# Mutating a minibinder against a bacterial peptidase domain

The target is a bacterial peptidase S24/S26A/S26B/S26C domain-containing protein.

Target sequence: MLLSVFKVKGHSMEPFIKEGSLLITSSIPFYIIKPREKDIILFKSQGKTIVKRIVGKEKNTYFVEGDNKSDSKKFGAVSRSDILGRVVLKI

Starting binder sequence: QNKNYGAQYGMSFFELLEFVFLVEKTKGKKSLEYYKKYMKNKYGVSDDMVENTLNILKKKGVKKVSKKLLKVAKKFFGPAYKYIVKYLLQ

Structure prediction before any mutation:
Amino acid sequence: MLLSVFKVKGHSMEPFIKEGSLLITSSIPFYIIKPREKDIILFKSQGKTIVKRIVGKEKNTYFVEGDNKSDSKKFGAVSRSDILGRVVLKI
Amino acid sequence: QNKNYGAQYGMSFFELLEFVFLVEKTKGKKSLEYYKKYMKNKYGVSDDMVENTLNILKKKGVKKVSKKLLKVAKKFFGPAYKYIVKYLLQ
């Protein structure tokens, strides 16, 4: 999608992105440059759209984590085909 | 399991941009019902989305949000963003 608006639920991206924040997201940047470490992405997992930061990559597999250090649950690996877009603005 | 995730917002990017421009142009001085009726009639946006967005604008600053959204529009639409802005401000 060129530009989409999402509302954040949960606390996994705190303190940078707080619950209730609006995110402007786009898939367009990833047609120019592949996803990289430190990018904040939206991806599909089990029918849900999830927001996490890329902390590592290996070929077409991306390793993601939330920014909230008190969150003990790591998400893990995401394939490129499940990545919907990059966060380009938070409000 | 309680996973953190994003939910699609009830306004598109263009609807959000127009709403922010409307609030900025009117200096936030219209009634809540005015903003609700405007967005419902033009785009079918729910009253709840209008209220939630207006609360965000009050907290973050309408001009500040407007400037940020314009930067994104310019980045993704290039020179054509001027026509989009002109259309939305009609």
């Amino acid at each position: 999608m060129l530009l989409s608006v999402f509302k954040v639920k949960g606390h996994s991206m705190e303190p940078f992105i707080k619950e209730g924040s609006l995110l402007i997201t786009s898939s367009i940047p990833f047609y120019i440059i592949k996803p990289r470490e430190k990018d904040i992405i939206l991806f599909k997992s089990q029918g849900k759209t999830i927001v996490k930061r890329i902390v590592g990559k290996e070929k077409n597999t991306y390793f993601v984590e939330g920014d909230n250090k008190s969150d003990s649950k790591k998400f893990g690996a995401v394939s490129r085909s499940d990545i919907l877009g990059r966060v380009v603005l938070k409000i | 399991q309680n996973k953190n995730y994003g939910a699609q917002y009830g306004m598109s990017f263009f609807e959000l941009l127009e709403f922010v421009f409307l609030v900025e142009k009117t200096k936030g001085k219209k009634s809540l019902e005015y903003y609700k009726k405007y967005m419902k009639n033009k785009y079918g946006v729910s009253d709840d989305m209008v209220e939630n967005t207006l609360n965000i604008l009050k907290k973050k600053g309408v001009k500040k949000v407007s400037k940020k959204l314009l930067k994104v529009a310019k980045k993704f639409f290039g020179p054509a963003y001027k026509y989009i802005v002109k259309y939305l401000l009609q």

All structures and outcomes here are computed predictions, untested by experiment.

1. Binding is modelled for L69W, which hurts it badly relative to the reference, the best design so far and initially the starting binder. Leu69, in binder helix 4, rests against target Ile24 and Ile91. With tryptophan the binder cannot be placed reliably, perhaps because the ring is too large for this hydrophobic site. Leu69 stays.

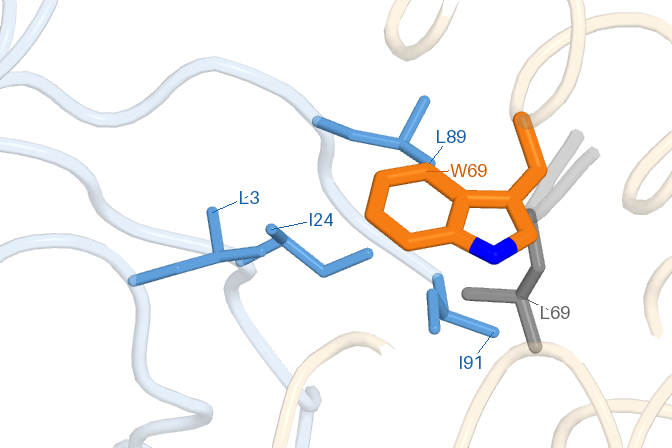
L69W is shown with target Leu3, Ile24, Leu89 and Ile91, with the old side chain gray, the new one orange and target residues blue. Throughout, dashed lines are the polar contacts of just the one model drawn; the text goes by what most predictions agree on, which may be fewer bonds.

2. The predicted interaction between the target and the A7R/F13I/K60G design suffers greatly. Binder position 7 loses its backbone hydrogen bond to target Lys7, and position 60 loses touch with target Ile91. The binder shifts, and its Ile13 meets target Val5 and Ile24 where phenylalanine met Leu3 and Ile24. No single mutation can be blamed, and none is kept.

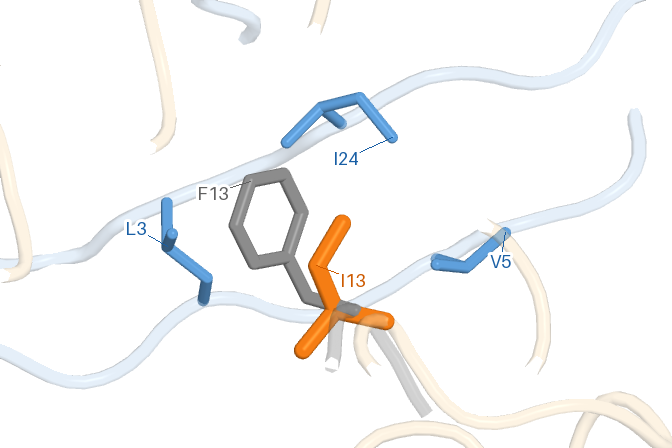
F13I is shown with target Leu3, Val5 and Ile24.

3. Introducing F13E into the binder sharply lowers its predicted affinity. Phe13, in binder helix 1, covers target Leu3 and Ile24, whereas glutamate yields no dependable complex. Burying a charge against these nonpolar side chains is probably too costly. Phe13 stays.

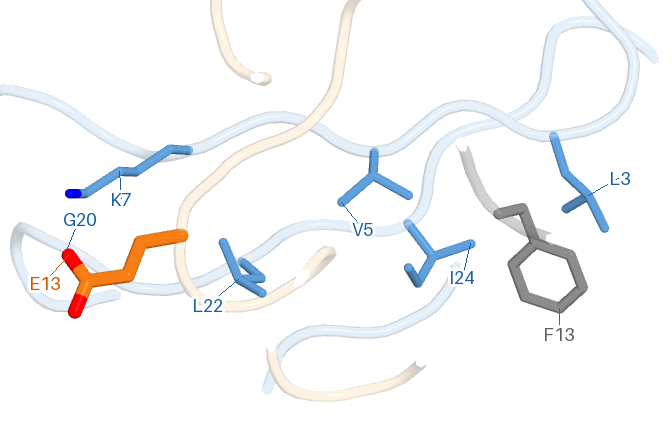
F13E is overlaid on the reference pose near target Leu3, Val5 and Ile24.

4. Binding is computed for L16Q, which weakens it severely. Leu16, one helical turn along from binder Phe13, touches target Val5. Glutamine is similar in size but polar, so the uncertain docking that follows suggests a need for hydrophobicity here. The mutation is dropped.

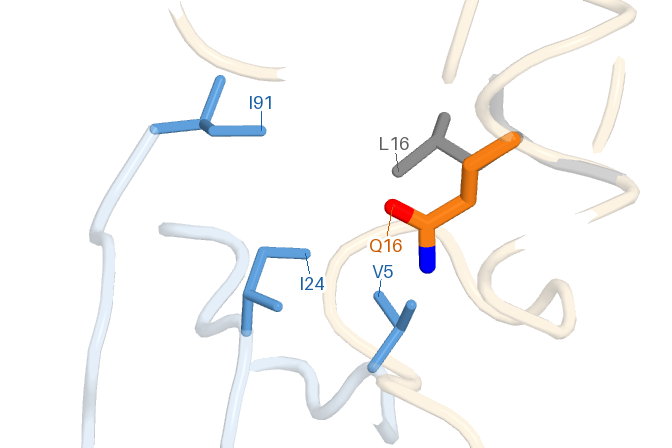
L16Q is overlaid on the reference pose near target Val5, Ile24 and Ile91.

5. The modelled interaction with the L16K design suffers heavily. Again the leucine contact with target Val5 gives way to an unsettled complex. Lysine's long carbon chain apparently cannot make up for its charged tip, and Leu16 stays.

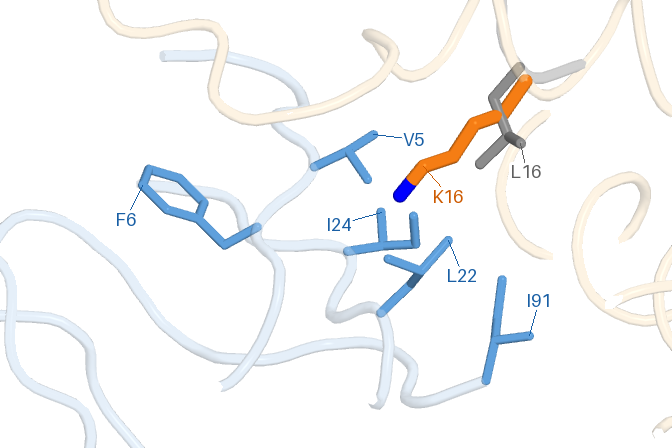
L16K is overlaid on the reference pose near target Val5, Leu22 and Ile24.

6. Introducing N4R leaves predicted affinity about the same. Asn4, in the binder's opening loop, hydrogen-bonds to target Ser12, while arginine only grazes target Lys9, Gly10, Thr49 and Ile50. That hydrogen bond therefore seems dispensable. The reference is unchanged.

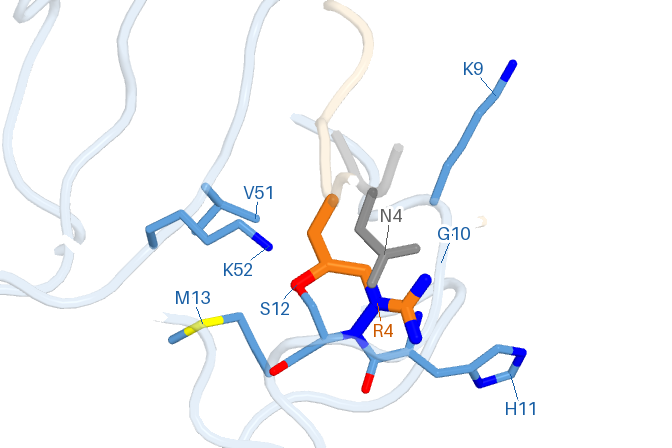
N4R is shown with target Lys9, Gly10 and Ser12.

7. Binding is modelled for Y9E/F13R/L16E, which hurts it greatly. Binder Tyr9 pairs its backbone with target Val5 and lies against Val5, Phe6, Lys7 and Leu22, while binder Phe13 and Leu16 cover nearby hydrophobic surface. Charging all three leaves no trustworthy arrangement, consistent with the single mutations at 13 and 16, though Y9E's share is unknown. All are discarded.

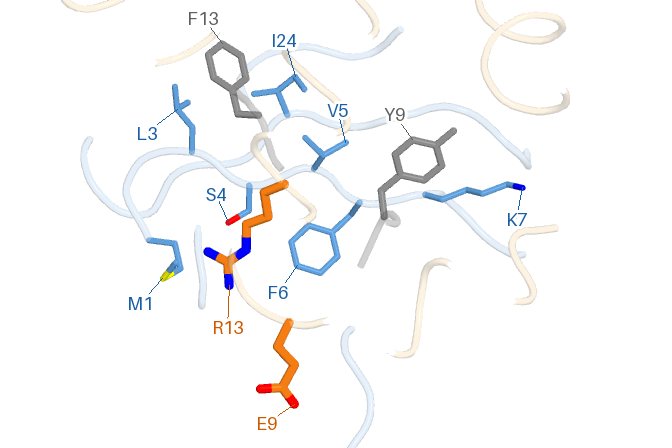
F13R and Y9E are overlaid on the reference pose near target Leu3, Val5, Phe6 and Ile24.

8. The predicted interaction with the G6E design benefits. Binder Gly6 made a backbone hydrogen bond to target Thr49; Glu6 bonds instead to the backbone of target Lys9 and forms a salt bridge with target Lys48. The strand pairing, or register, slips by one residue: binder Ala7 now pairs with target Thr49 and touches Phe6, and binder Tyr5 pairs with target Val51. Either the charge pair or the new register could explain the gain. This design becomes the reference.

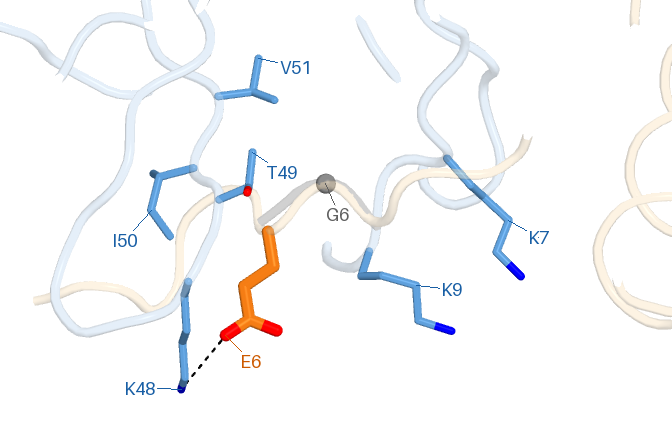
G6E is shown with target Lys9, Lys48 and Thr49.

9. Introducing Y5Q/A7V/L16Y lowers predicted affinity. Binder Gln5 keeps the backbone bond to target Val51 but gives up tyrosine's packing and hydrogen bonds around target Met13. The salt bridge to target Lys48 also disappears. Binder Val7 and Tyr16 reach more hydrophobic residues than their predecessors, apparently without repaying those losses. None is kept.

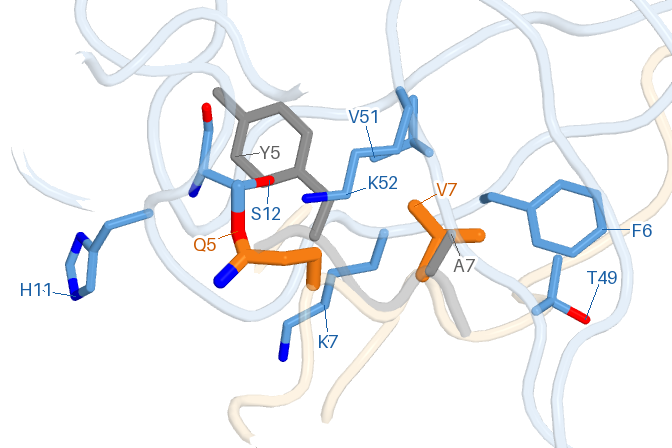
Y5Q and A7V are shown with target Phe6, Ser12, Thr49 and Val51.

10. Binding is computed for E6G/N52F/S66A, which neither helps nor hurts it appreciably. Binder Gly6 retains the backbone bond to target Lys9 but cannot bridge to Lys48. In binder helix 3, Phe52 trades a hydrogen bond to target Gly20 for packing against Gly20 and Leu22, and binder Asp48 loses its salt bridge with target Lys7. Binder position 66 makes no lasting contact either way. Gains and losses may cancel, and the G6E reference stands.

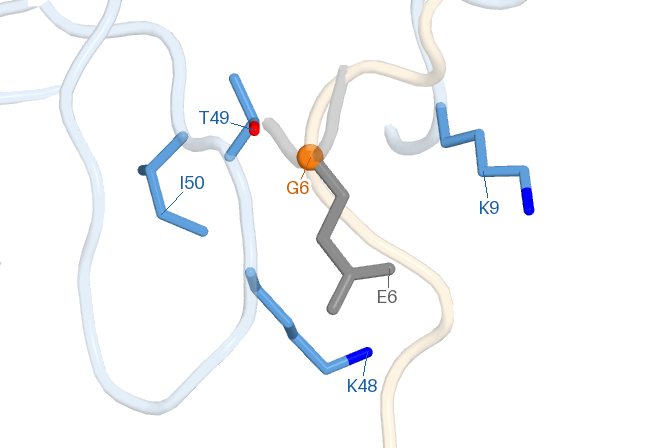
E6G is shown with target Lys9, Lys48, Thr49 and Ile50.

11. The modelled interaction with the E6G/K59R/Y81A design benefits. Binder Gly6 again gives up the salt bridge but holds the shifted register. Binder Asn4 gains a backbone bond to target Gly10, and binder Tyr5 leaves target Ser12 and Val51 for Lys48. Binder positions 59 (helix 3) and 81 (helix 5) have no persistent target contact before or after, so direct contacts do not explain their role. This becomes the reference, carrying K59R/Y81A with Gly6 restored.

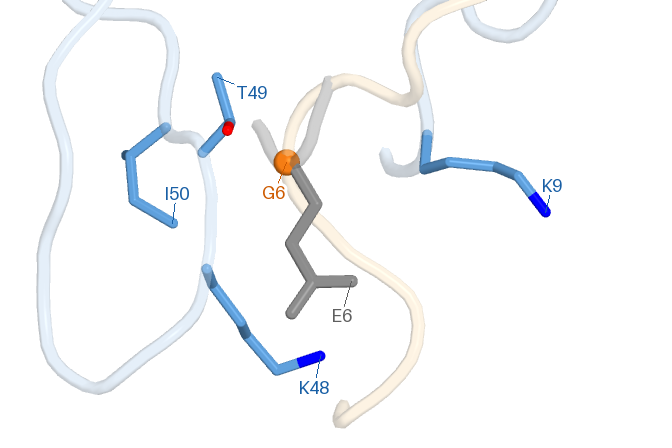
E6G is shown beside target Lys9, Lys48, Thr49 and Ile50.

12. Introducing F13R greatly lowers expected affinity. Binder Phe13 now makes a backbone bond to target Leu3 as well as covering Leu3 and Ile24. Arginine leaves the docking unresolved, as glutamate did, suggesting that this patch rejects charge of either sign. Phe13 stays.

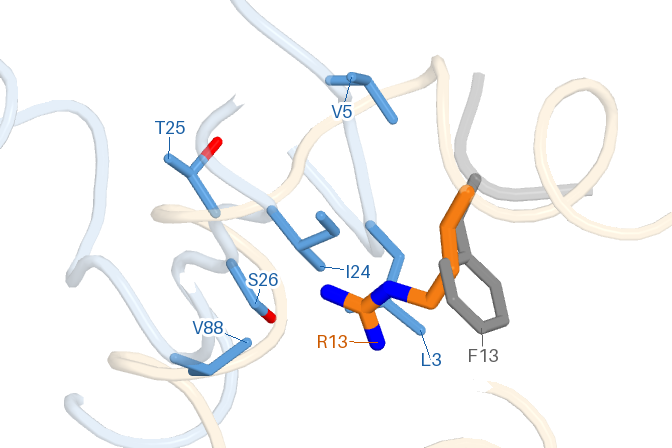
F13R is overlaid on the reference pose near target Leu3, Val5 and Ile24.

13. Binding is modelled for A7Y, which hurts it severely. Ala7, on the binder strand, sits against target Phe6 and pairs with Thr49. Tyrosine pairs with target Lys7 instead, and binder Tyr5 returns to target Lys9, recreating the starting register. The large ring probably does not fit the shifted arrangement. Ala7 stays.

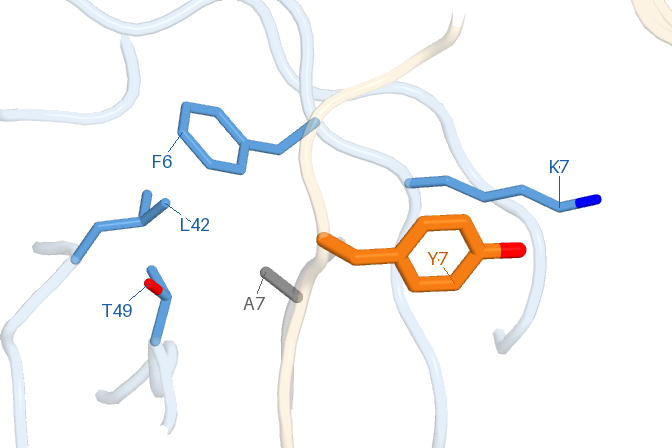
A7Y is shown with target Phe6, Lys7, Leu42 and Thr49.

14. The predicted interaction with the Y5T/Q8Y/S12V design suffers greatly. In the reference, binder Tyr5 leans on target Lys48 and Ile50, binder Gln8 pairs with target Lys7 and touches Lys9, and binder Ser12 just brushes target Leu3 through Val5. The new design has no reliable placement, so its contacts cannot identify the cause. All three are dropped.

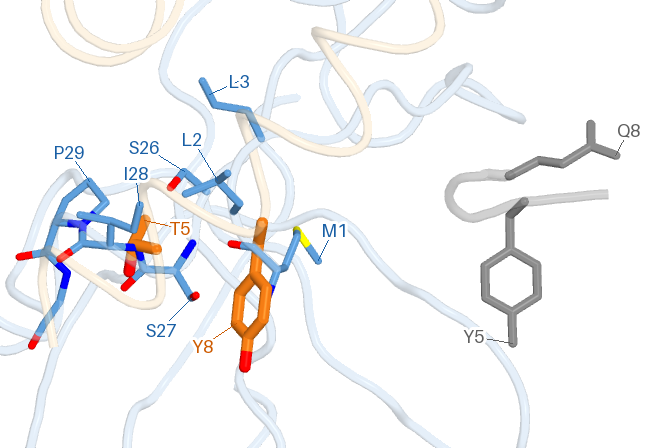
Q8Y and Y5T are overlaid on the reference pose, with target Leu2, Leu3, Ser26 and Ile28 drawn.

15. Introducing Y5F/G6D/F76H sharply lowers computed affinity. Binder Phe5 finds hydrophobic partners including target Phe6, Leu42 and Val51, and binder Asp6 bridges to target Lys9, but the binder moves and loses backbone bonds to target Gly10 and Thr49. In binder helix 4, His76 hydrogen-bonds to target Ser26 while giving up Pro29 and Val88. The new contacts seem a poor exchange for the old, and the reference stands.

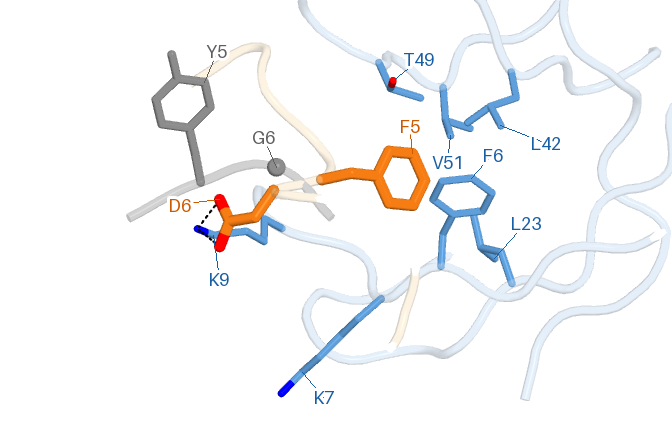
Y5F and G6D are shown with target Phe6, Lys9, Leu42 and Val51, with the old binder overlaid on the new pose.

16. Binding is computed for Q8M/S12Y/N52Y, which damages it heavily. Binder Gln8 and Asn52 both engaged target Lys7, the latter also bonding to target Gly20, while binder Ser12 skimmed the target strand. With the replacements, no convincing complex emerges. Crowding by the tyrosines is plausible but not isolated, and nothing is kept.

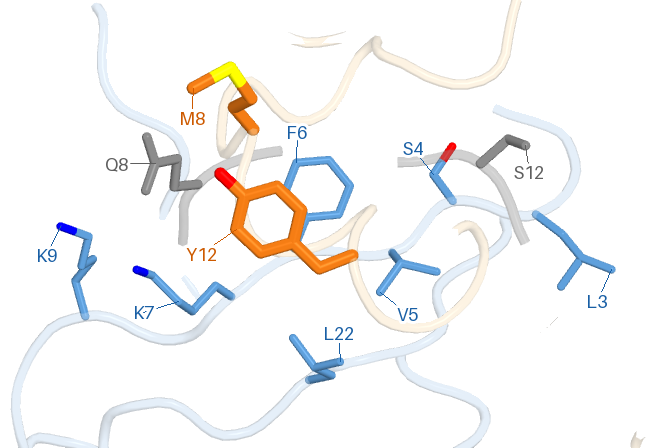
Q8M and S12Y are overlaid on the reference pose near target Leu3, Val5, Lys7 and Lys9.

17. The modelled interaction with the M11Y/F13G/I56Y design suffers severely. Binder Met11 covered target Val5, binder Phe13 covered target Leu3 and Ile24, and binder Ile56 met target Leu22 and Ile91. Removing one ring and adding two probably spoils this hydrophobic fit, and the binder's position becomes uncertain. The reference is retained.

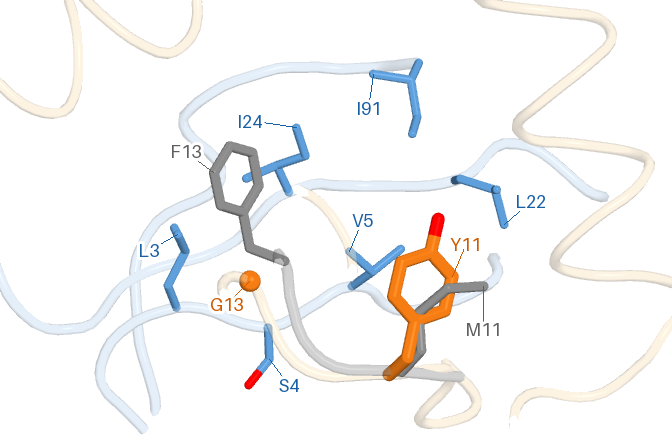
F13G and M11Y are shown with target Leu3, Val5, Leu22 and Ile24.

18. Introducing Q8W/K75Q/F76V lowers predicted affinity. Binder Trp8 preserves glutamine's contacts with target Lys7 and Lys9, and binder Gln75 removes a positive charge near target Arg86. Binder Val76, however, reaches only target Leu3 and Ile28, losing Ser26, Pro29 and Val88. That loss is a likely contributor, although the binder's opening loop also releases target Gly10 and Ile50. None is kept.

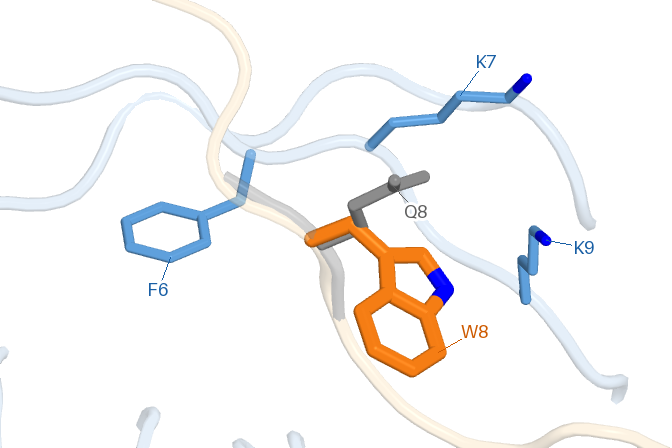
Q8W is shown with target Phe6, Lys7 and Lys9.

The best design overall is design 11, which differs from the start only by K59R/Y81A yet is predicted to bind far better.

Final binder sequence: QNKNYGAQYGMSFFELLEFVFLVEKTKGKKSLEYYKKYMKNKYGVSDDMVENTLNILKRKGVKKVSKKLLKVAKKFFGPAAKYIVKYLLQ

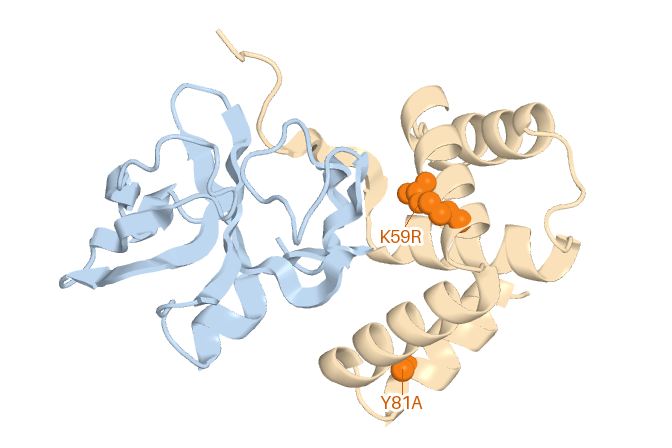
The final complex is shown with the target pale blue, the binder pale orange and the K59R/Y81A side chains as orange spheres.

The predictions favor a binder whose opening loop and strand pair along the target's backbone in the shifted register: binder Asn4, Gly6, Ala7 and Gln8 bond to target Gly10, Lys9, Thr49 and Lys7 respectively, and binder Gly10 and Met11 to target Val5. Binder position 7 appears to suit a small side chain, and position 6 accepts glycine or glutamate. Binder Arg59 and Ala81 are favored as a pair, presumably through an indirect effect.

They also favor closely fitted hydrophobic side chains. Binder Met11, Phe13, Leu16, Ile56 and Leu69 cover target Leu3, Val5, Leu22, Ile24 and Ile91, while the ring of binder Phe76 reaches target Ile28, Pro29 and Val88. Binder Asp48 and Asn52 add polar contacts with target Lys7 and Gly20. The predictions argue against charge at binder position 13, polar or charged residues at 16, tryptophan at 69 and tyrosine at 7. Replacing binder Tyr5 or Phe76 also looks unfavorable, though that evidence comes only from combined mutations.